# Mutating a nanobody against a winged helix-turn-helix regulator

The target is a winged helix-turn-helix transcriptional regulator from a Xanthomonadales bacterium.

Target sequence: MYRIFIYRISTKNEFILNMVMSKAKDKRAARYFKALGHPVRIQIVRQLNDYGACFGGDISSQLPVAPSTTSQHLKILKDAGVITGTIDGPRRCYCIRKEALLDLKDWLKTL

Starting nanobody, numbered sequentially along the chain: EVQLVESGGGLVQAGGSLRLSCVASGIAVRTESLAWYRQPPGNERDWVATIVDGLTIYADSVKGRFTVSRDNAKNTLYLQMNSLEPEDTATYYCWDYDYGIWGQGTLVTVSS

Computed backbone of the complex, before any changes:
Amino acid sequence: MYRIFIYRISTKNEFILNMVMSKAKDKRAARYFKALGHPVRIQIVRQLNDYGACFGGDISSQLPVAPSTTSQHLKILKDAGVITGTIDGPRRCYCIRKEALLDLKDWLKTL
Amino acid sequence: EVQLVESGGGLVQAGGSLRLSCVASGIAVRTESLAWYRQPPGNERDWVATIVDGLTIYADSVKGRFTVSRDNAKNTLYLQMNSLEPEDTATYYCWDYDYGIWGQGTLVTVSS
Repeated sequence: MYRIFIYRISTKNEFILNMVMSKAKDKRAARYFKALGHPVRIQIVRQLNDYGACFGGDISSQLPVAPSTTSQHLKILKDAGVITGTIDGPRRCYCIRKEALLDLKDWLKTL
Repeated sequence: EVQLVESGGGLVQAGGSLRLSCVASGIAVRTESLAWYRQPPGNERDWVATIVDGLTIYADSVKGRFTVSRDNAKNTLYLQMNSLEPEDTATYYCWDYDYGIWGQGTLVTVSS
């Protein structure tokens, strides 16, 4: 029943929804690209991806930057939604937000 | 990180009303484009309504019965549901187009 009603949504509504979704995808991609636009943040994402799970340690020992700089980079990635979890304190557990990478992958396919 | 939390669901008799809330939280969250979806038991998630830049659009099945509004100061999206029917029984989800995230949902049950 509901699928039939959704199919009968007016052509105007479908057009508006497609425009909203297309604009939103561009905005999300721009946010992700801005967050990834730094060599250290690319290294962080690559290391977390290779690890394949939520990382419970201090990643700064694996990076060519100081711990305070590492914290700034992690915050940029988290605020953009590229990574998720707890990046501070004794109970760190942070990982790649897979939805963000899928969004970027899908966005690139539209080019 | 941005999170969406829906609330206000419950059991209501046919013809009744409910108001759902979706609170967005996170760093300096300003949500411009939001939607309500619903998933009836055993079915796929269906679009209900969207608000974008002050424009609201509704699925034909709810037009005239449901009203979307929002309070930007509270980062809250509302869904006022009137003249509820048993076919409106579903888990209602909030969707943020800008961040690409779903809420966890709130269950609405409409008894005949």

All structures here are computer models, and every effect on binding is predicted from them rather than measured.

## CDR2 and the neighboring loops

The first variant makes two CDR2 mutations, V52→S and L55→I, and is predicted to strengthen binding. Serine keeps the contact that valine made with target V20, while I55 gives up leucine's contact with target I16. Binder framework residue W47 newly reaches target N13. These contacts do not clearly explain the gain. Both mutations are carried forward.

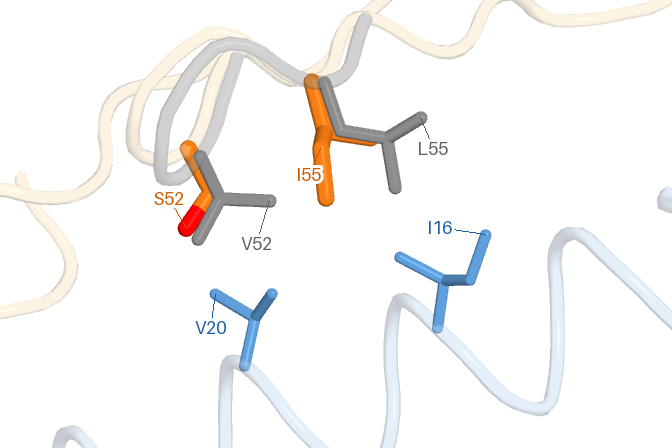
V52→S and L55→I near target I16 and V20, with old side chains gray, new ones orange and target residues blue. Each close-up shows one of several predicted models, with close polar atoms joined by dashes; only those that persist from model to model count as bonds in the text.

A28→K, in CDR1, leaves predicted binding essentially unchanged. Neither side chain makes a lasting contact with the target, which probably explains the indifference. Binder E1 loses touch with target T84, and the mutation is not kept.

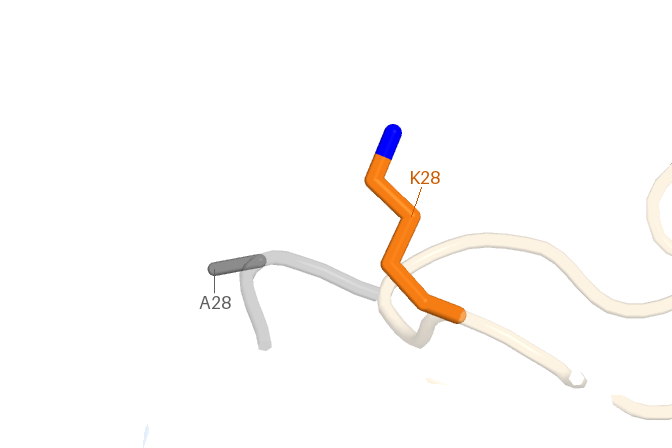
A28→K, with the old binder laid onto the new pose and no target residue close enough to draw.

T50→L with S52→Y, both in CDR2, is predicted to be harmless but no better. Leucine adds target V20 to threonine's contact with L17, and tyrosine meets V20 as serine did. The pose shifts, bringing binder Y97 to target A24 but taking binder I57 off L17. Gains and losses may cancel, and the best design so far stands.

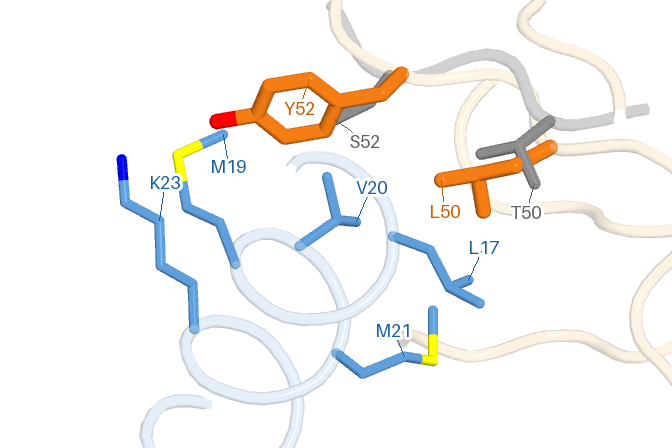
T50→L and S52→Y among target L17, M19, V20, M21 and K23.

Combining I57→V in CDR2 with Y99→W in CDR3 gives about the same predicted affinity. Isoleucine spans target N13, I16 and L17, whereas the shorter valine reaches only I16. Tryptophan keeps tyrosine's contact with target R31 and adds D79 and A80. One mutation may offset the other, and the pair is set aside.

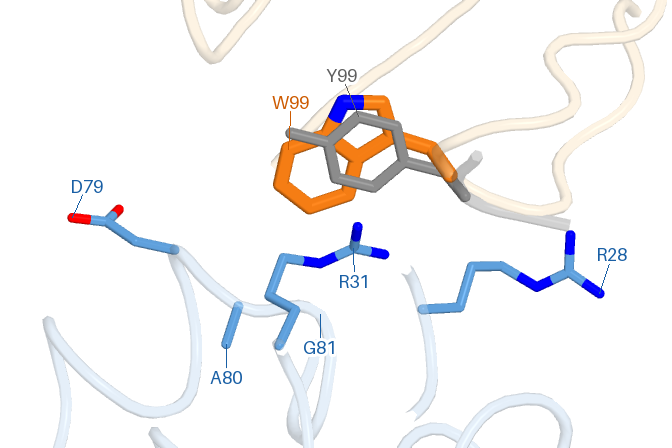
Y99→W near target R28, R31, D79 and A80.

I57→V with the CDR3 mutation Y97→L is predicted to weaken binding greatly. Valine again loses target L17. Position 97 keeps target M21 and its backbone hydrogen bond to R28, but trades V20 for A24. The aromatic ring may cover this hydrophobic surface better than leucine does, although the variant does not isolate that effect.

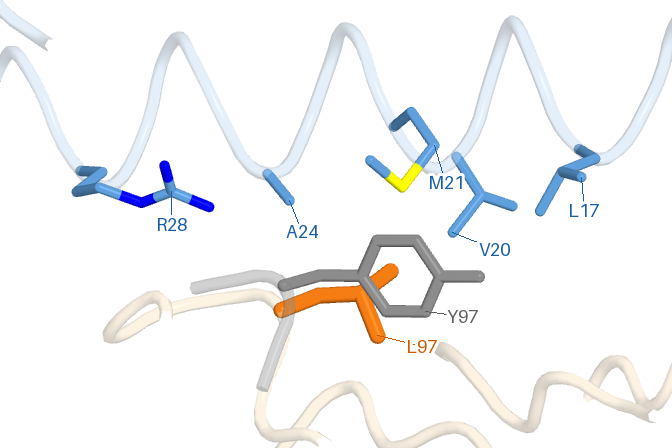
Y97→L near target V20, M21, A24 and R28.

S33→Y in CDR1 and Y58→E in CDR2 are together predicted to be very harmful. Beforehand, S33 only grazes target V20, and Y58 forms a backbone hydrogen bond to target N13. The variant cannot be placed reliably on the target, so crowding by the new ring and a poorly accommodated charge are both only guesses.

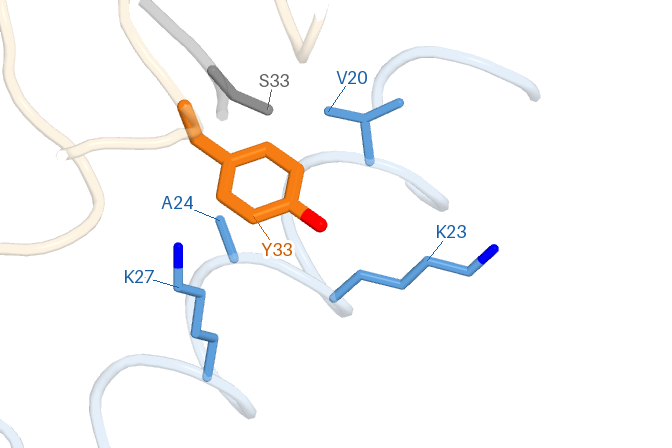
S33→Y near target V20, K23, A24 and K27.

T50→K, alone in CDR2, is predicted to destabilize the complex severely. Threonine rests against target L17, and with lysine no dependable binding arrangement emerges. Since the larger leucine was tolerated in an earlier pair, a charge beside this hydrophobic patch is a likelier problem than size alone.

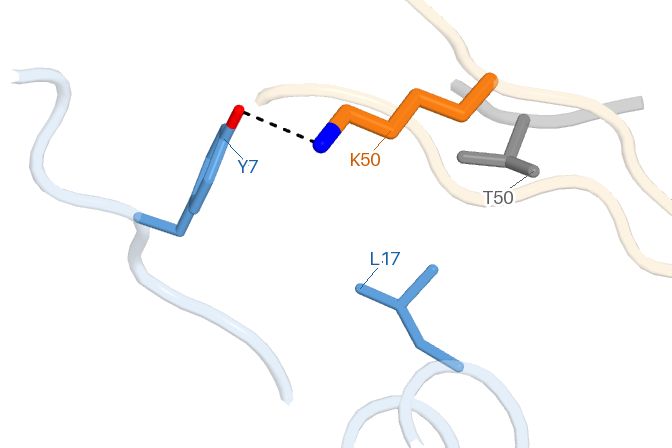
T50→K near target Y7 and L17.

With T50→D in CDR2 and Y97→M in CDR3, predicted affinity is far lower. The original residues cover target L17, V20 and M21, and the variant's placement is too uncertain to assign new contacts. Burying aspartate is generally costly, but losing the ring could matter too. The best design so far still carries only V52→S and L55→I.

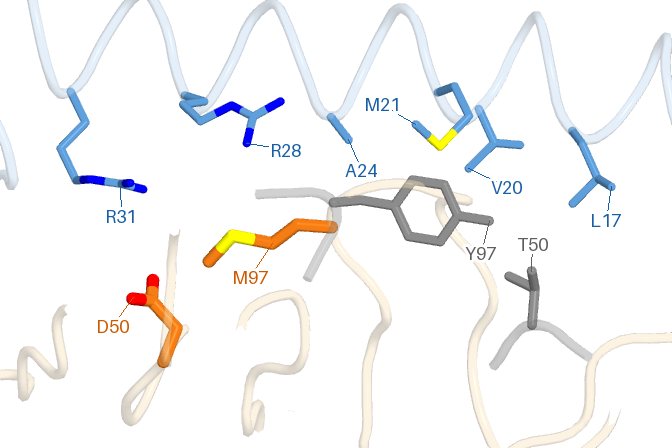
T50→D and Y97→M near target L17, V20, M21 and R28.

## CDR3 and the target's basic residues

D98→E and G100→R, both in CDR3, are predicted to be helpful as a pair. In a shifted pose, glutamate keeps aspartate's salt bridge to target K27, touches A24, and makes its backbone hydrogen bond to R28 instead of R31. Where glycine only brushed target R28, arginine lies against it and forms a salt bridge with target D103, which may outweigh the repulsion between the two arginines. Elsewhere, binder T50 gains target V20, while binder E1 and I57 lose target T84 and N13, respectively. Both mutations are kept.

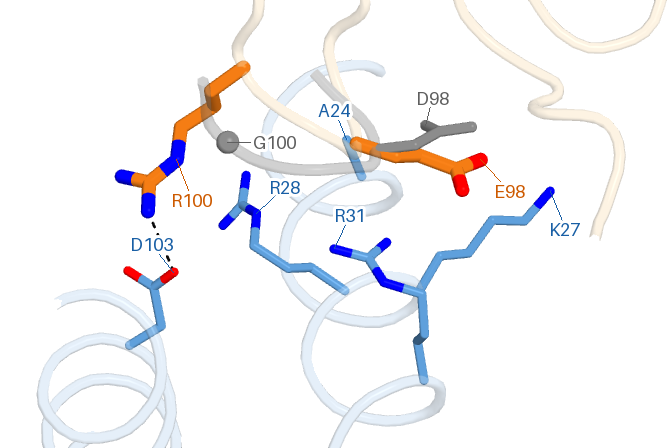
D98→E and G100→R near target K27, R28, R31 and D103.

Y99→W, now made alone, improves predicted binding. The pose shifts again, and the larger ring retains target R31 while extending to A80, plausibly burying more surface. This suggests that I57→V masked a benefit earlier, though the neighboring CDR3 residues have also changed since then. W99 joins the best design so far.

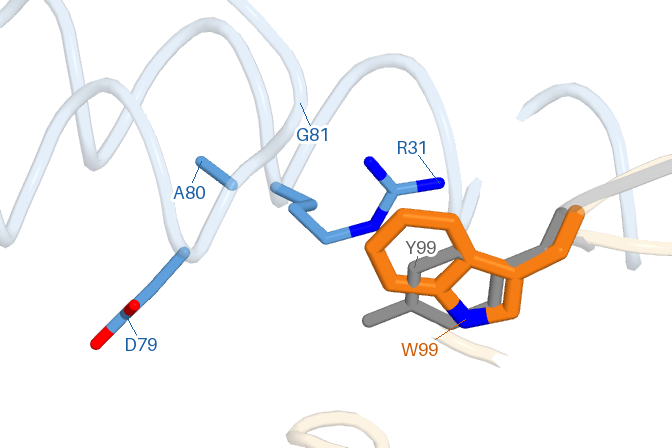
Y99→W near target R31, D79, A80 and G81.

## The target surface from N13 to R31

The CDR2 pair I57→E and Y58→L sharply reduces predicted binding. Glutamate still touches target I16 but loses L17, and position 58 goes from a backbone hydrogen bond with target N13 to a glancing contact. Binder E98 also loses its salt bridge to target R31, though binder D53 gains one to K27. A carboxylate probably suits the hydrophobic patch poorly, but the blame cannot be divided.

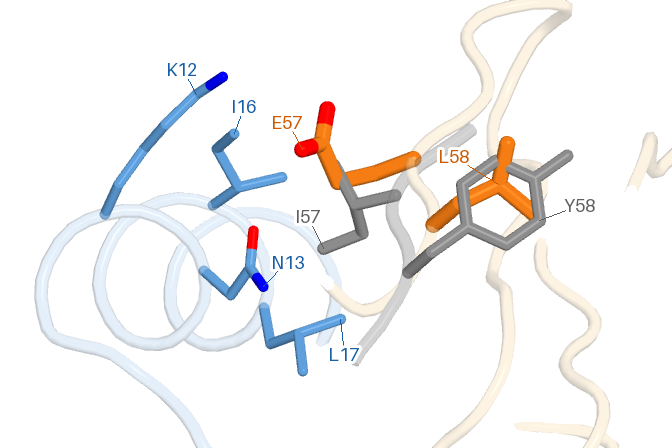
I57→E and Y58→L near target K12, N13, I16 and L17.

E32→N in CDR1 with S52→D in CDR2 is predicted to be roughly neutral. Asparagine gives up the salt bridge to target K27. Aspartate stays against target V20 and pairs with K23, which loses its bridge to binder D53. The new ion pair thus seems to replace an existing one, and the variant is not adopted.

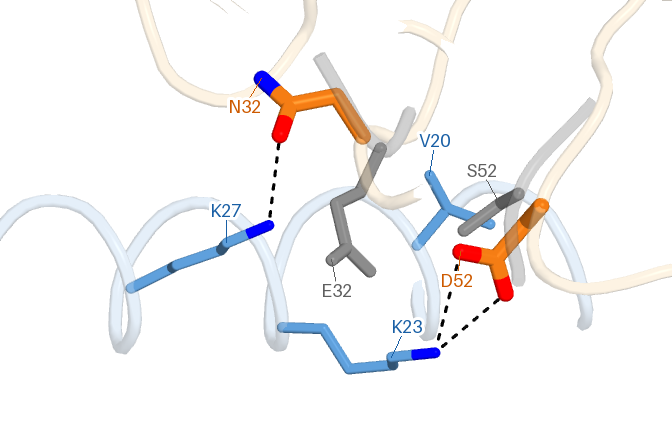
E32→N and S52→D near target V20, K23 and K27.

Predicted affinity is much lower for I57→K in CDR2 with E98→W in CDR3. The first puts a charge where isoleucine met target I16 and L17, and the second removes the acid that paired with target K27 and R31. Either could be damaging, and there is no trustworthy pose to help distinguish them.

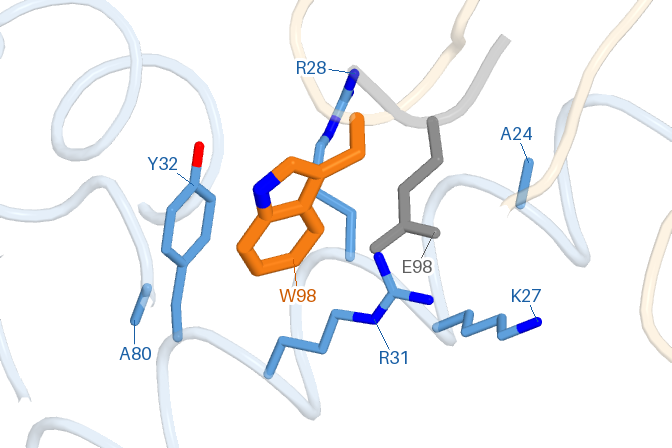
E98→W near target A24, K27, R28 and R31.

S52→Y and Y58→N, both in CDR2, leave predicted binding about where it was. Tyrosine adds target M19 and K23 to the V20 contact, but binder D53 loses its salt bridge to K23. N58 preserves the backbone hydrogen bond to target N13, which evidently does not require a ring. Neither mutation is carried forward.

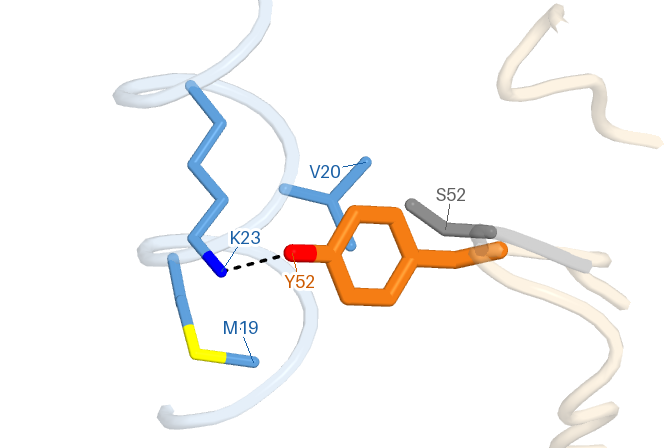
S52→Y near target M19, V20 and K23.

## Binder position 98 and its neighbors

E98→Q with W99→Q is predicted to destabilize the complex greatly. Glutamine has glutamate's length without its charge for target K27 and R31, and it lacks the broad ring that W99 lays against target R31 and A80. Both losses are plausible causes, but the modelled arrangement is too uncertain to interpret.

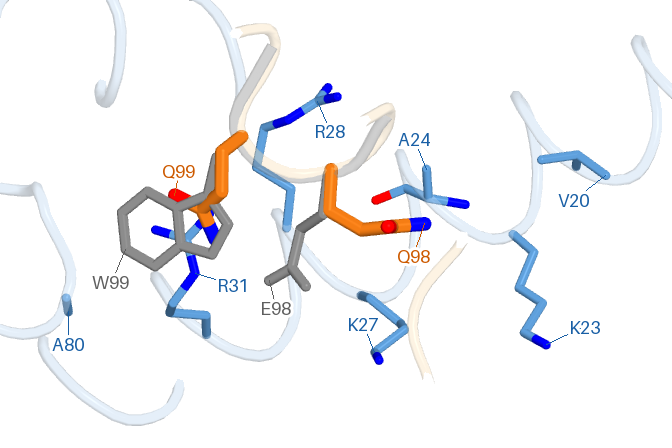
E98→Q and W99→Q, laid onto the earlier design's pose, near target K27, R28, R31 and A80.

E98→D alone is predicted to be very harmful. Aspartate keeps the charge but is one methylene shorter, and the salt bridges and backbone hydrogen bond give way to faint contacts with target A24, K27, R28 and R31. Yet D98 paired with K27 in the starting design. The need for extra reach therefore seems specific to the current loop, with W99, R100 and a shifted pose.

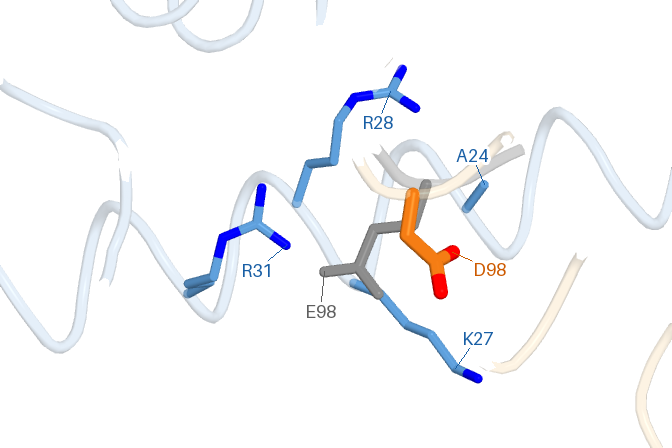
E98→D near target A24, K27, R28 and R31.

E98→M with R100→Y is predicted to weaken binding by a wide margin. Methionine touches target A24 and K27, and tyrosine lies against target R28, E99 and D103, with backbone hydrogen bonds to target R31 and R97, respectively. However, binder E98's salt bridges to target K27 and R31 are gone, as are binder R100's to target E99 and D103. Neutral contacts apparently do not make up for these ion pairs, and the variant is discarded.

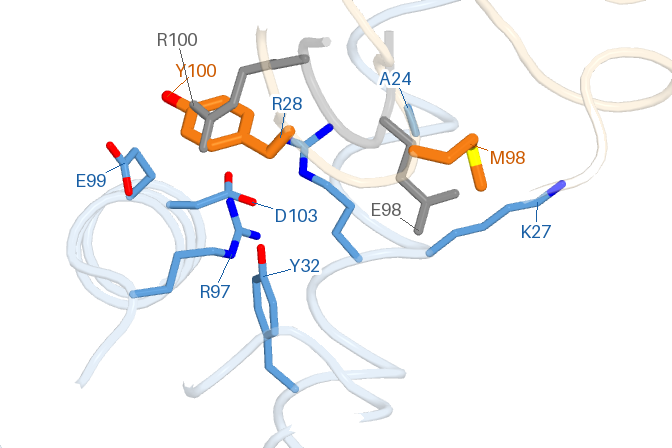
E98→M and R100→Y near target K27, R28, R97, E99 and D103.

## The whole interface

The best design overall carries V52→S, L55→I, D98→E, Y99→W and G100→R. Its interface is modelled with confidence, and its predicted binding is far stronger than that of the starting nanobody.

Final sequence: EVQLVESGGGLVQAGGSLRLSCVASGIAVRTESLAWYRQPPGNERDWVATISDGITIYADSVKGRFTVSRDNAKNTLYLQMNSLEPEDTATYYCWDYEWRIWGQGTLVTVSS

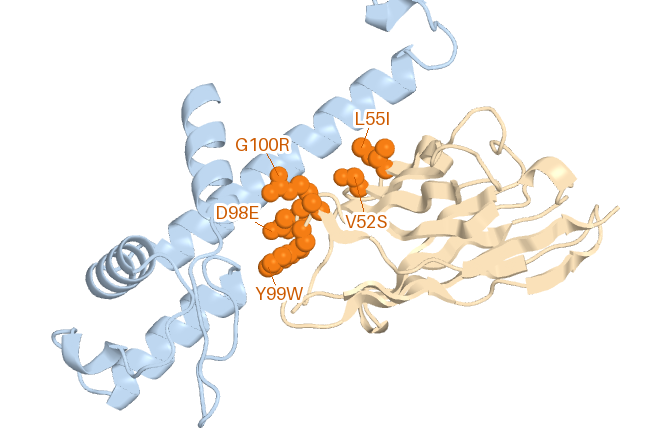
The final complex, with the target pale blue, the binder pale orange and side chains that differ from the start as orange spheres.

The predictions favor uncharged side chains over the target's hydrophobic I16, L17, V20 and M21, supplied here by binder W47, T50, I57 and the aromatic Y97. Binder position 52 is more permissive, and position 58 keeps its backbone hydrogen bond to target N13 with either tyrosine or asparagine. Binder E32 and D53 pair with target K27 and K23, though some variants lose one of these bridges without a net predicted cost.

In CDR3, the predictions favor glutamate at 98 to reach target K27 and R31, tryptophan at 99 against target R31 and A80, and arginine at 100 facing target E99 and D103. They argue against charges at binder positions 50 and 57, removing the ring at 97, and shortening or neutralizing E98 in this loop. Of these warnings, only T50→K and E98→D rest on single mutations, and the others are inferred from pairs.